# Mutating a minibinder against an Actinomycetota transcriptional repressor

The target is a transcriptional repressor from Actinomycetota.

Target sequence: MRRPDELTRAFRAQGLKITPQRQLLFTLLHDNETHPTAEALYTVAHAQMPGISRRTVYQTLTDLVSMGELSSLAVGGGATRFDPNTAAHHHALCDECGALLDIYVDDLQFRAQGLEGFAASGATIVFNGRCATCVPNDLPNNPVINNKEHQQ

Starting binder sequence: GEEEVLKAISEKKLKRMKRYLKRNKEKVKELLKDIEKFYKKFPFSFLGLDSKKFQELQKEIDSKELLEIIKKIIKDILKEIDKQ

Predicted complex (target, then binder):
């Protein structure tokens, strides 16, 4: 996600309206590590600008996703989460606390059955488990992919 | 008030938040000093702010008051952790 001042110029160049409410949302999303939902973002924005509507928040998120500045994530069965980190990466979801972590994989090797005749253009991986915060101290836990369930 | 906010947080999510706070005590104490860092780095997913209970509560409590109550709940839990 570009800096808020760069996004302001990009919105104007595309003929999109720019408002103090949208500029606040750019600031709140820039370098945001929490993968917020739209309602979490609304709550924080509304606390600072009580005139902001849910419609403005949802429309701004939609516009940013369509511009490639934000990714939408449908993980964990809950509400959509948003990711301002547009670099290629994957995610790890903590089943205990719901934390969503950015995972960068240099080299991933696996065999897939059922892709015969399918021309795959890519894959998106979500690792399910427990984060370092939620792992019991007395249990060994290796977040590395293993072979027990067709993982490397 | 605080009781209504606590009722809107499920027991499961509250237990998860307490575990997170126990393991991240010093990080969260620093986040509470800077409201912008708190907003960007605290995992509000623990609270279920997208739930119908919270949306109904926001009709009666403005968002600024809600977030101050949430901060107070977090501070009280951290204080309990320090006593242990």
């Amino acid at each position: 996600m570009r800096r808020p001042d760069e996004l302001t110029r990009a919105f104007r160049a595309q003929g999109l309206k720019i408002t103090p409410q949208r500029q606040l949302l750019f600031t709140l999303l820039h370098d945001n590590e929490t993968h917020p939902t739209a309602e979490a973002l609304y709550t924080v924005a509304h606390a600072q600008m009580p005139g902001i509507s849910r419609r403005t928040v949802y429309q701004t998120l939609t516009d940013l996703v369509s511009m490639g500045e934000l990714s939408s994530l449908a993980v964990g069965g809950g509400a959509t989460r948003f990711d301002p980190n547009t670099a290629a990466h994957h995610h790890a979801l903590c089943d205990e606390c719901g934390a969503l972590l950015d995972i960068y994989v240099d080299d991933l090797q696996f065999r897939a059955q059922g892709l015969e005749g399918f021309a795959a253009s890519g894959a998106t991986i979500v690792f399910n488990g427990r984060c370092a915060t939620c792992v019991p101290n007395d249990l060994p836990n290796n977040p590395v992919i293993n072979n027990k369930e067709h993982q490397q | 008030g605080e009781e209504e906010v606590l009722k809107a947080i499920s027991e499961k999510k509250l237990k998860r938040m307490k575990r997170y706070l126990k393991r991240n005590k010093e990080k969260v104490k620093e986040l509470l000093k800077d409201i912008e860092k708190f907003y960007k780095k605290f995992p509000f997913s623990f609270l279920g702010l997208d739930s119908k209970k919270f949306q109904e509560l926001q009709k009666e409590i403005d968002s600024k008051e809600l977030l101050e109550i949430i901060k107070k709940i977090i501070k009280d839990i951290l204080k309990e952790i320090d006593k242990q």

All structures and effects on binding described here are computed rather than measured.

## The central loop and the helices around it

The R19K+G48D+D50N variant is predicted to be a far weaker binder than the starting design, which remains the incumbent. Originally, loop residue D50 rests against target E39, R19 grazes the target, and G48 makes no lasting contact. The variant cannot be placed reliably, so the cause is uncertain, though losing glycine may restrict the loop.

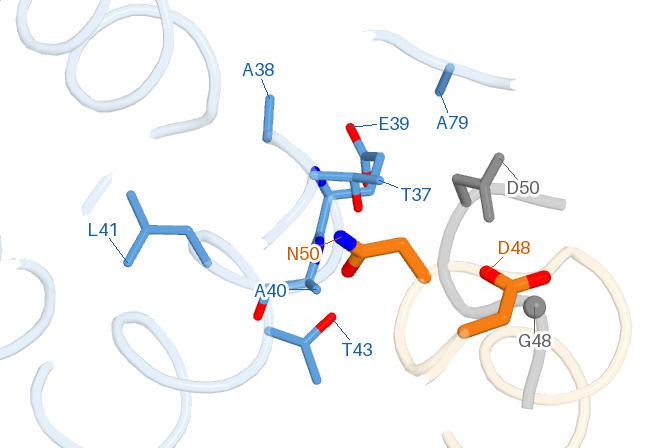
D50N and G48D overlaid on the earlier pose near target E39, A40 and T43, with old side chains gray, new ones orange and target residues blue. These views use one predicted model apiece and draw its polar contacts as dashes; the text counts only contacts that most of the models share.

The modelled interaction of K7S+S45N+Q58S keeps roughly the incumbent's strength, and the mutations are dropped. N45 settles against target G98, while shortening Q58 removes a hydrogen bond to target T43, so the changes may offset each other. Position 7 stays clear of the target.

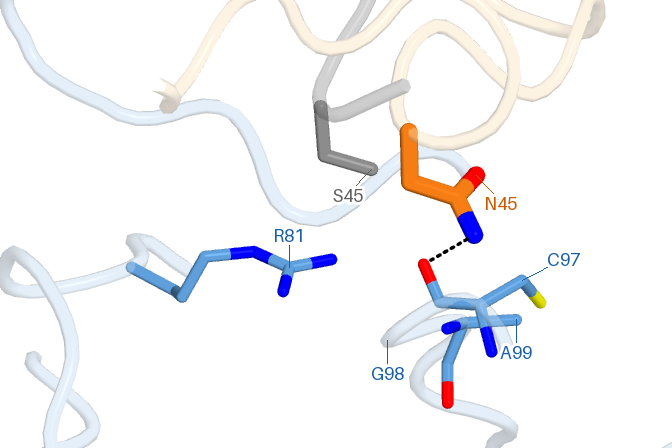
S45N beside target R81, C97, G98 and A99.

The computed outcome for S45D+S63D is a wash, and the incumbent stays. D45 forms a salt bridge with target R81, and D63 preserves serine's contacts, including a hydrogen bond to target H46. The new charge pair may only repay the cost of shedding water.

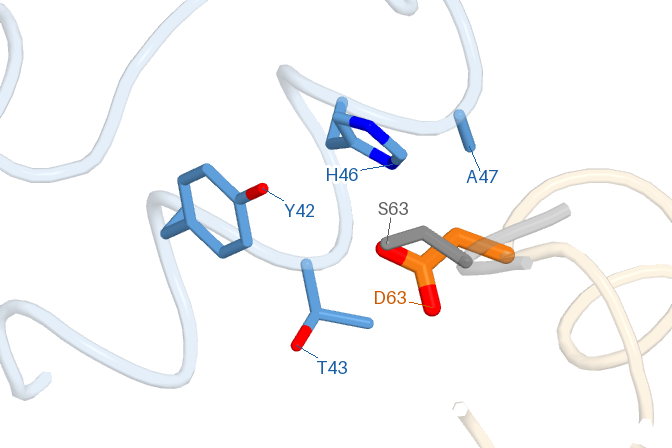
S63D beside target T43, H46 and A47.

## Helix 3 and the adjoining loop

The M17F+Y39F variant is expected to bind more strongly than the incumbent, and replaces it. Y39 lies against target V44 and Q48, whereas F39 nestles among target L28, P36, A40, L41 and V44. Removing the hydroxyl plausibly lets the ring enter this nonpolar pocket. Position 17 makes no lasting contact, although an indirect contribution cannot be excluded.

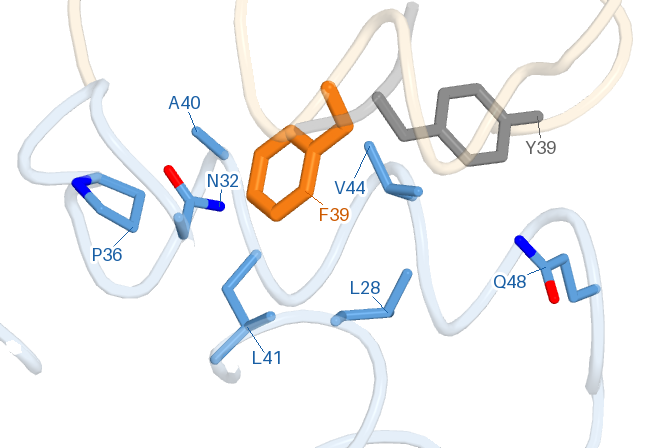
Y39F among target L28, P36, A40, L41, V44 and Q48.

The F46M+D50N+D76N variant is a stronger predicted binder than the incumbent and is carried forward. The contacts do not readily explain why. M46 touches target C97 and T133 more lightly than F46, and positions 50 and 76 have no stable partners, though binder E36 now meets target L28. Removing negative charges may suit the target's acidic surface.

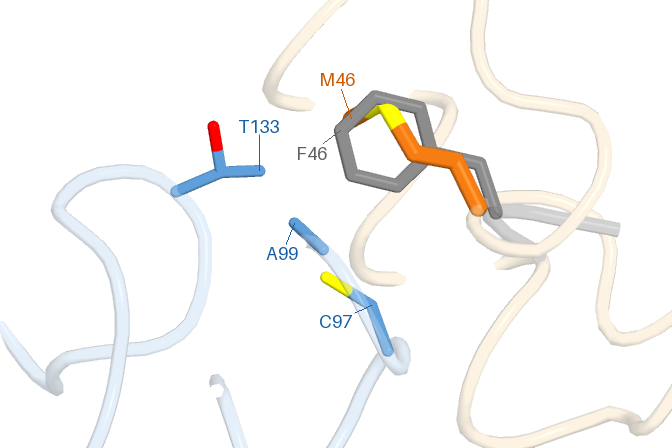
F46M near target C97, A99 and T133.

The modelled interaction of K40R+K41L loses much of the incumbent's strength, and the variant is discarded. K40 hydrogen-bonds to the backbone of target T27 and H30 and leans on target L28; R40 gives up the T27 and L28 contacts. L41 still touches target E33 but cannot form lysine's salt bridge. Either loss could matter.

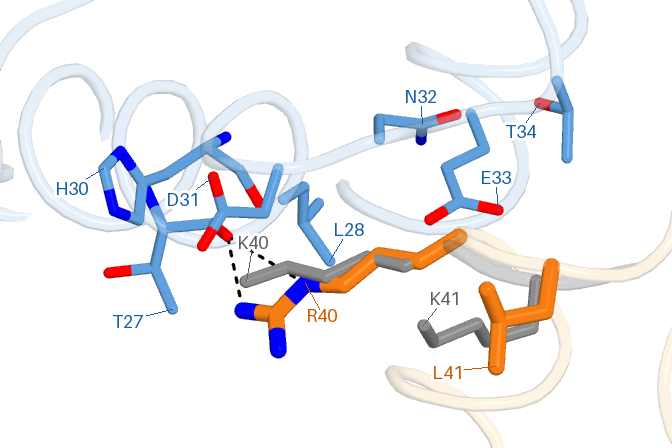
K40R and K41L beside target T27, L28, H30 and E33.

For R23L+F39I+F42V, the computed outcome is a large loss against the incumbent. Within the pocket, I39 reaches only target V44, suggesting that a shorter, branched side chain cannot replace the ring. L23 also forfeits a hydrogen bond to the backbone of target A132, while position 42 remains marginal.

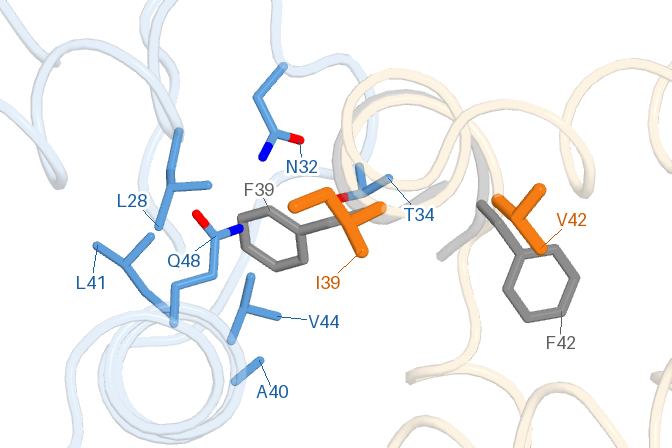
F39I and F42V near target L28, T34, L41 and V44.

## Contacts along target residues 27 to 54

The K13T+F44P+S63D variant is expected to bind far more weakly than the incumbent, and it has no dependable bound structure. In the incumbent, F44 lies against target V44, and K13 skims target E96 and C97. Because S63D was tolerated earlier, suspicion falls on the others, especially proline, which removes a ring contact and constrains the backbone.

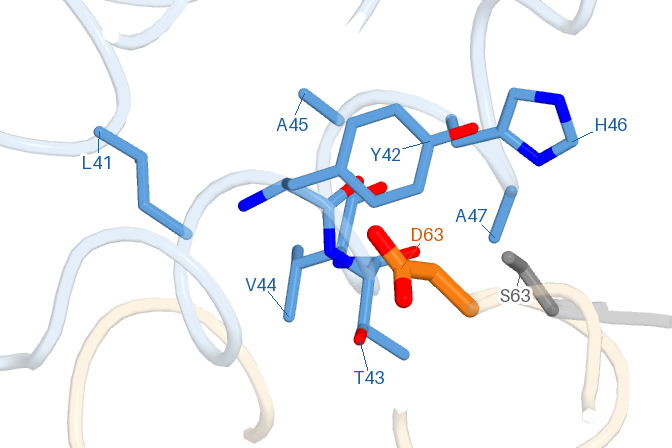
S63D overlaid on the earlier pose near target T43, H46 and A47.

The K41R+Q58I variant is about equal to the incumbent in predicted binding and is not adopted. R41 keeps the salt bridge to target E33 and adds a hydrogen bond to the backbone of target D31. I58 surrenders glutamine's hydrogen bonds to target T43 and R54, perhaps cancelling that benefit.

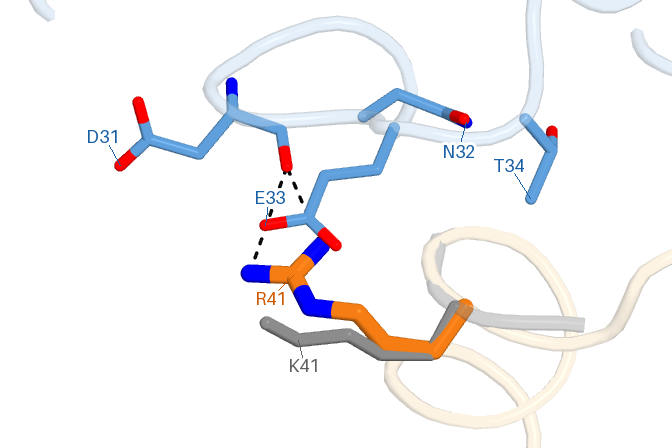
K41R beside target D31, N32 and E33.

The interaction of E36F+K40Y+S63G is computed to be far weaker than the incumbent's, with no reliable placement. The mutations replace E36 beside target L28, remove the K40 amine that bonds to the target backbone, and strip away the S63 side chain beside target H46. Glycine may also loosen helix 5, but these effects cannot be separated.

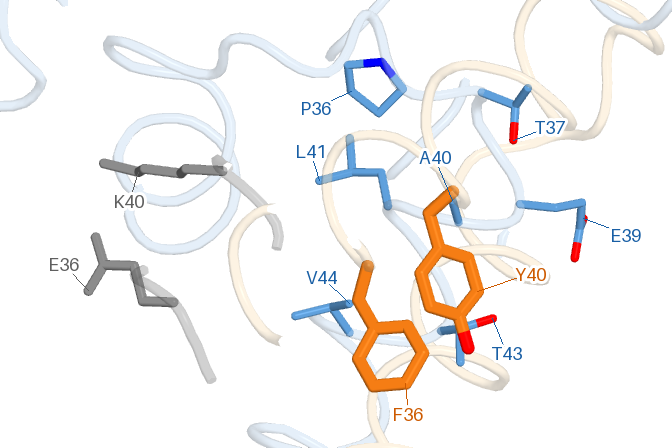
K40Y and E36F overlaid on the earlier pose, with target P36, A40, L41 and V44.

The predicted outcome for F42Y+F44R+L67Y is a heavy loss relative to the incumbent. Both F44 and L67 normally cover target V44, while F42 only brushes target T34. The variant's position is unresolved, but a charge and a bulkier polar ring may both fit poorly around the valine.

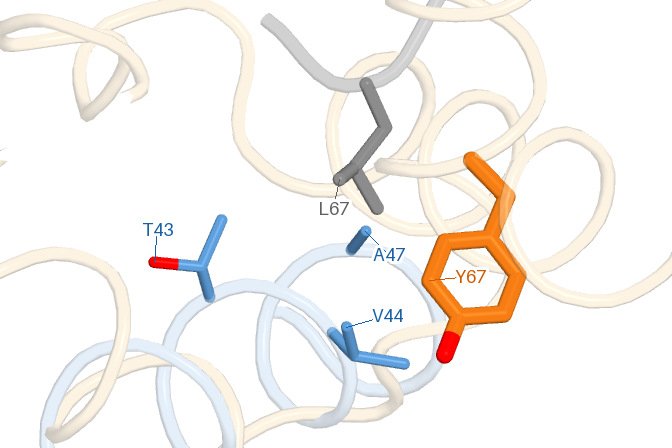
L67Y overlaid on the earlier pose near target T43, V44 and A47.

The K13V+F39V+K40Y variant is expected to show much weaker binding than the incumbent, and no convincing complex emerges. K13 is peripheral, so the likelier causes are in helix 3: valine is probably too small for the pocket F39 fills, and tyrosine is unlikely to reproduce lysine's bonds to target T27 and H30.

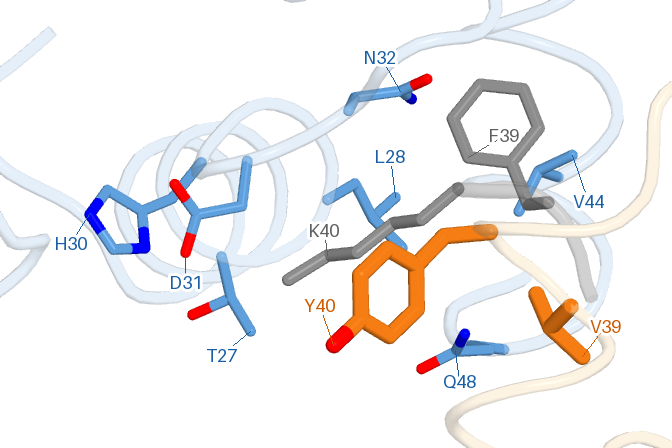
K40Y and F39V with target T27, L28, H30 and V44.

In predicted binding, K41R+I77S is essentially no different from the incumbent, which stays. R41 again reaches the backbone of target D31, and position 77 has no steady partner before or after. Elsewhere, hydrogen bonds from S51 to target T37 and from Q55 to target E39 disappear, possibly offsetting the new one.

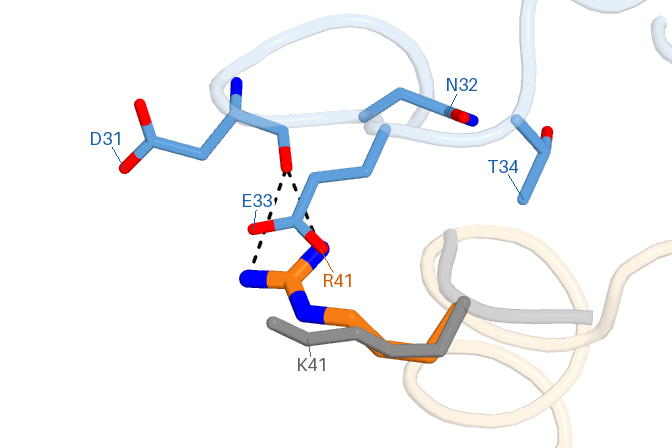
K41R near target D31, E33 and T34.

The modelled interaction of S45F+Q58F falls far below the incumbent's strength, and its geometry is uncertain. In the incumbent, S45 hydrogen-bonds to the backbone of target C97, and Q58 to target T43 and R54. Other replacements at both positions were tolerated, which suggests that aromatic bulk at one or both is the difficulty.

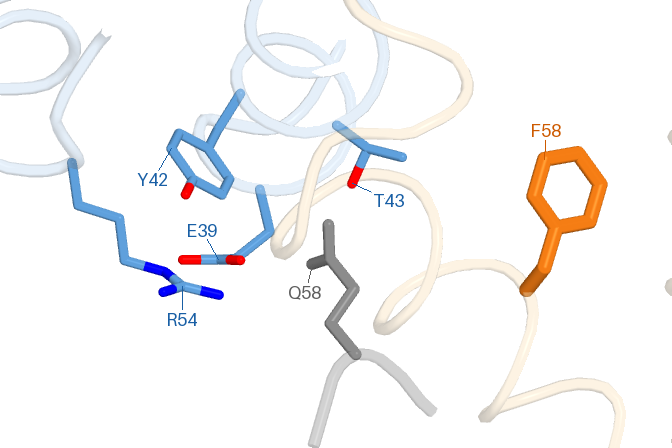
Q58F overlaid on the earlier pose near target E39, Y42, T43 and R54.

The computed outcome for R23A+F39M+K64H is a large loss against the incumbent, without a trustworthy bound arrangement. Alanine cannot make the R23 hydrogen bond to target A132, and H64 alters the side chain facing target A47. Flexible methionine may also fill the nonpolar pocket less well than phenylalanine.

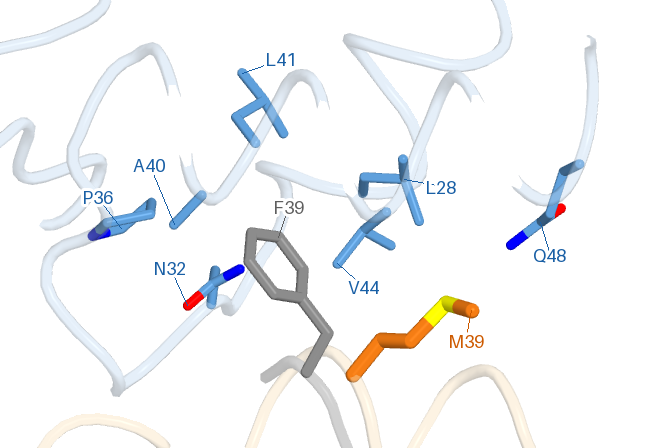
F39M with target L28, P36, L41 and V44.

The K40R+K41R+K64L variant is expected to bind far more weakly than the incumbent. The contacts explain this only partly, since R40 keeps lysine's partners and L64 still meets target A47. However, R41 bonds to target D31 without the salt bridge to target E33, and F39 loses its backbone hydrogen bond to target T34. Adjacent arginines may shift this segment.

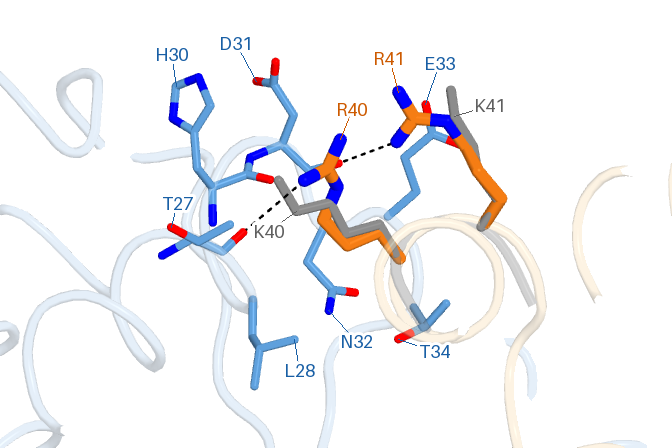
K40R and K41R beside target T27, H30, D31 and E33.

The K41R+Q58I+I77S variant is predicted to be a stronger binder than the incumbent and takes its place. R41 engages both target D31 and E33, I58 trades target T43 and R54 for packing against target E39, and S77 stays off the interface. In the loop, S45 gains a hydrogen bond to the backbone of target A99, while M46 and N50 settle against target C97 and T37, respectively. K41R with either partner alone was neutral, so the gain seems to need the combination.

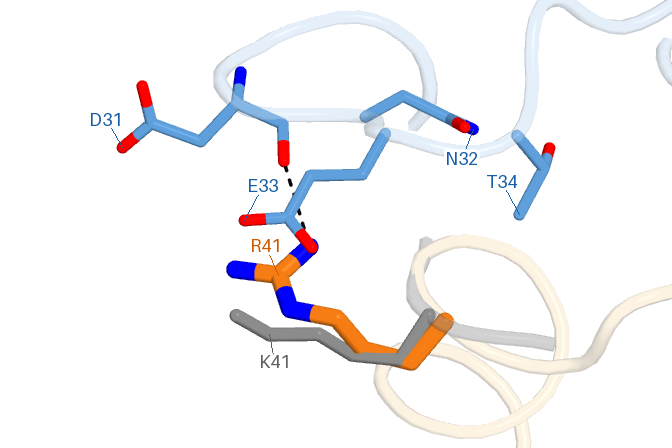
K41R with target D31, N32, E33 and T34.

## The assembled interface

The best design carries M17F+Y39F+K41R+F46M+D50N+Q58I+D76N+I77S and is predicted to bind far more strongly than the starting design, with a confidently modelled interface.

Final binder sequence: GEEEVLKAISEKKLKRFKRYLKRNKEKVKELLKDIEKFFKRFPFSMLGLNSKKFQELIKEIDSKELLEIIKKIIKNSLKEIDKQ

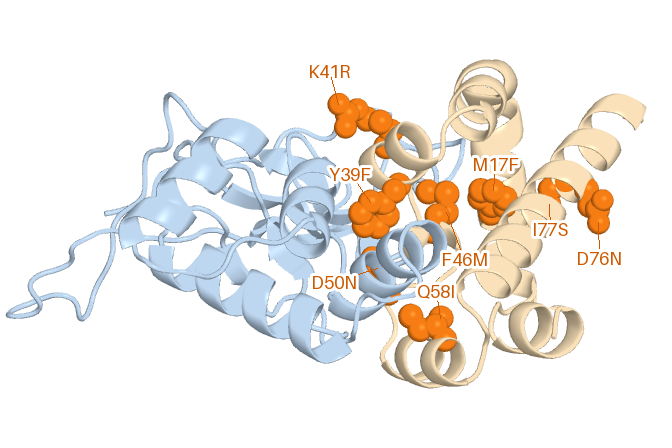
The final complex, with the target pale blue, the binder pale orange and side chains that differ from the start as orange spheres.

The predictions favor an interface centered on binder positions 39 to 41. They prefer phenylalanine at 39 for the pocket formed by target L28, P36, A40, L41 and V44, and lysine at 40 for the backbone of target T27 and H30. At 41 they favor a positive charge facing target E33, with arginine also reaching target D31.

Around this center, the favored design keeps nonpolar F44 and L67, the latter against target T43 and V44, and small polar residues at 45 and 63. Binder R16, R19 and R23 supply polar contacts to target E96, T133 and A132, respectively. Position 58 accepts glutamine, serine or isoleucine, depending on the accompanying mutations.

The predictions argue against aliphatic residues at 39, arginine or tyrosine at 40, loss of charge at 41, proline or arginine at 44, and aromatic bulk at 45, 58 or 67. Each of these was tested alongside other mutations, so its individual cost remains an inference.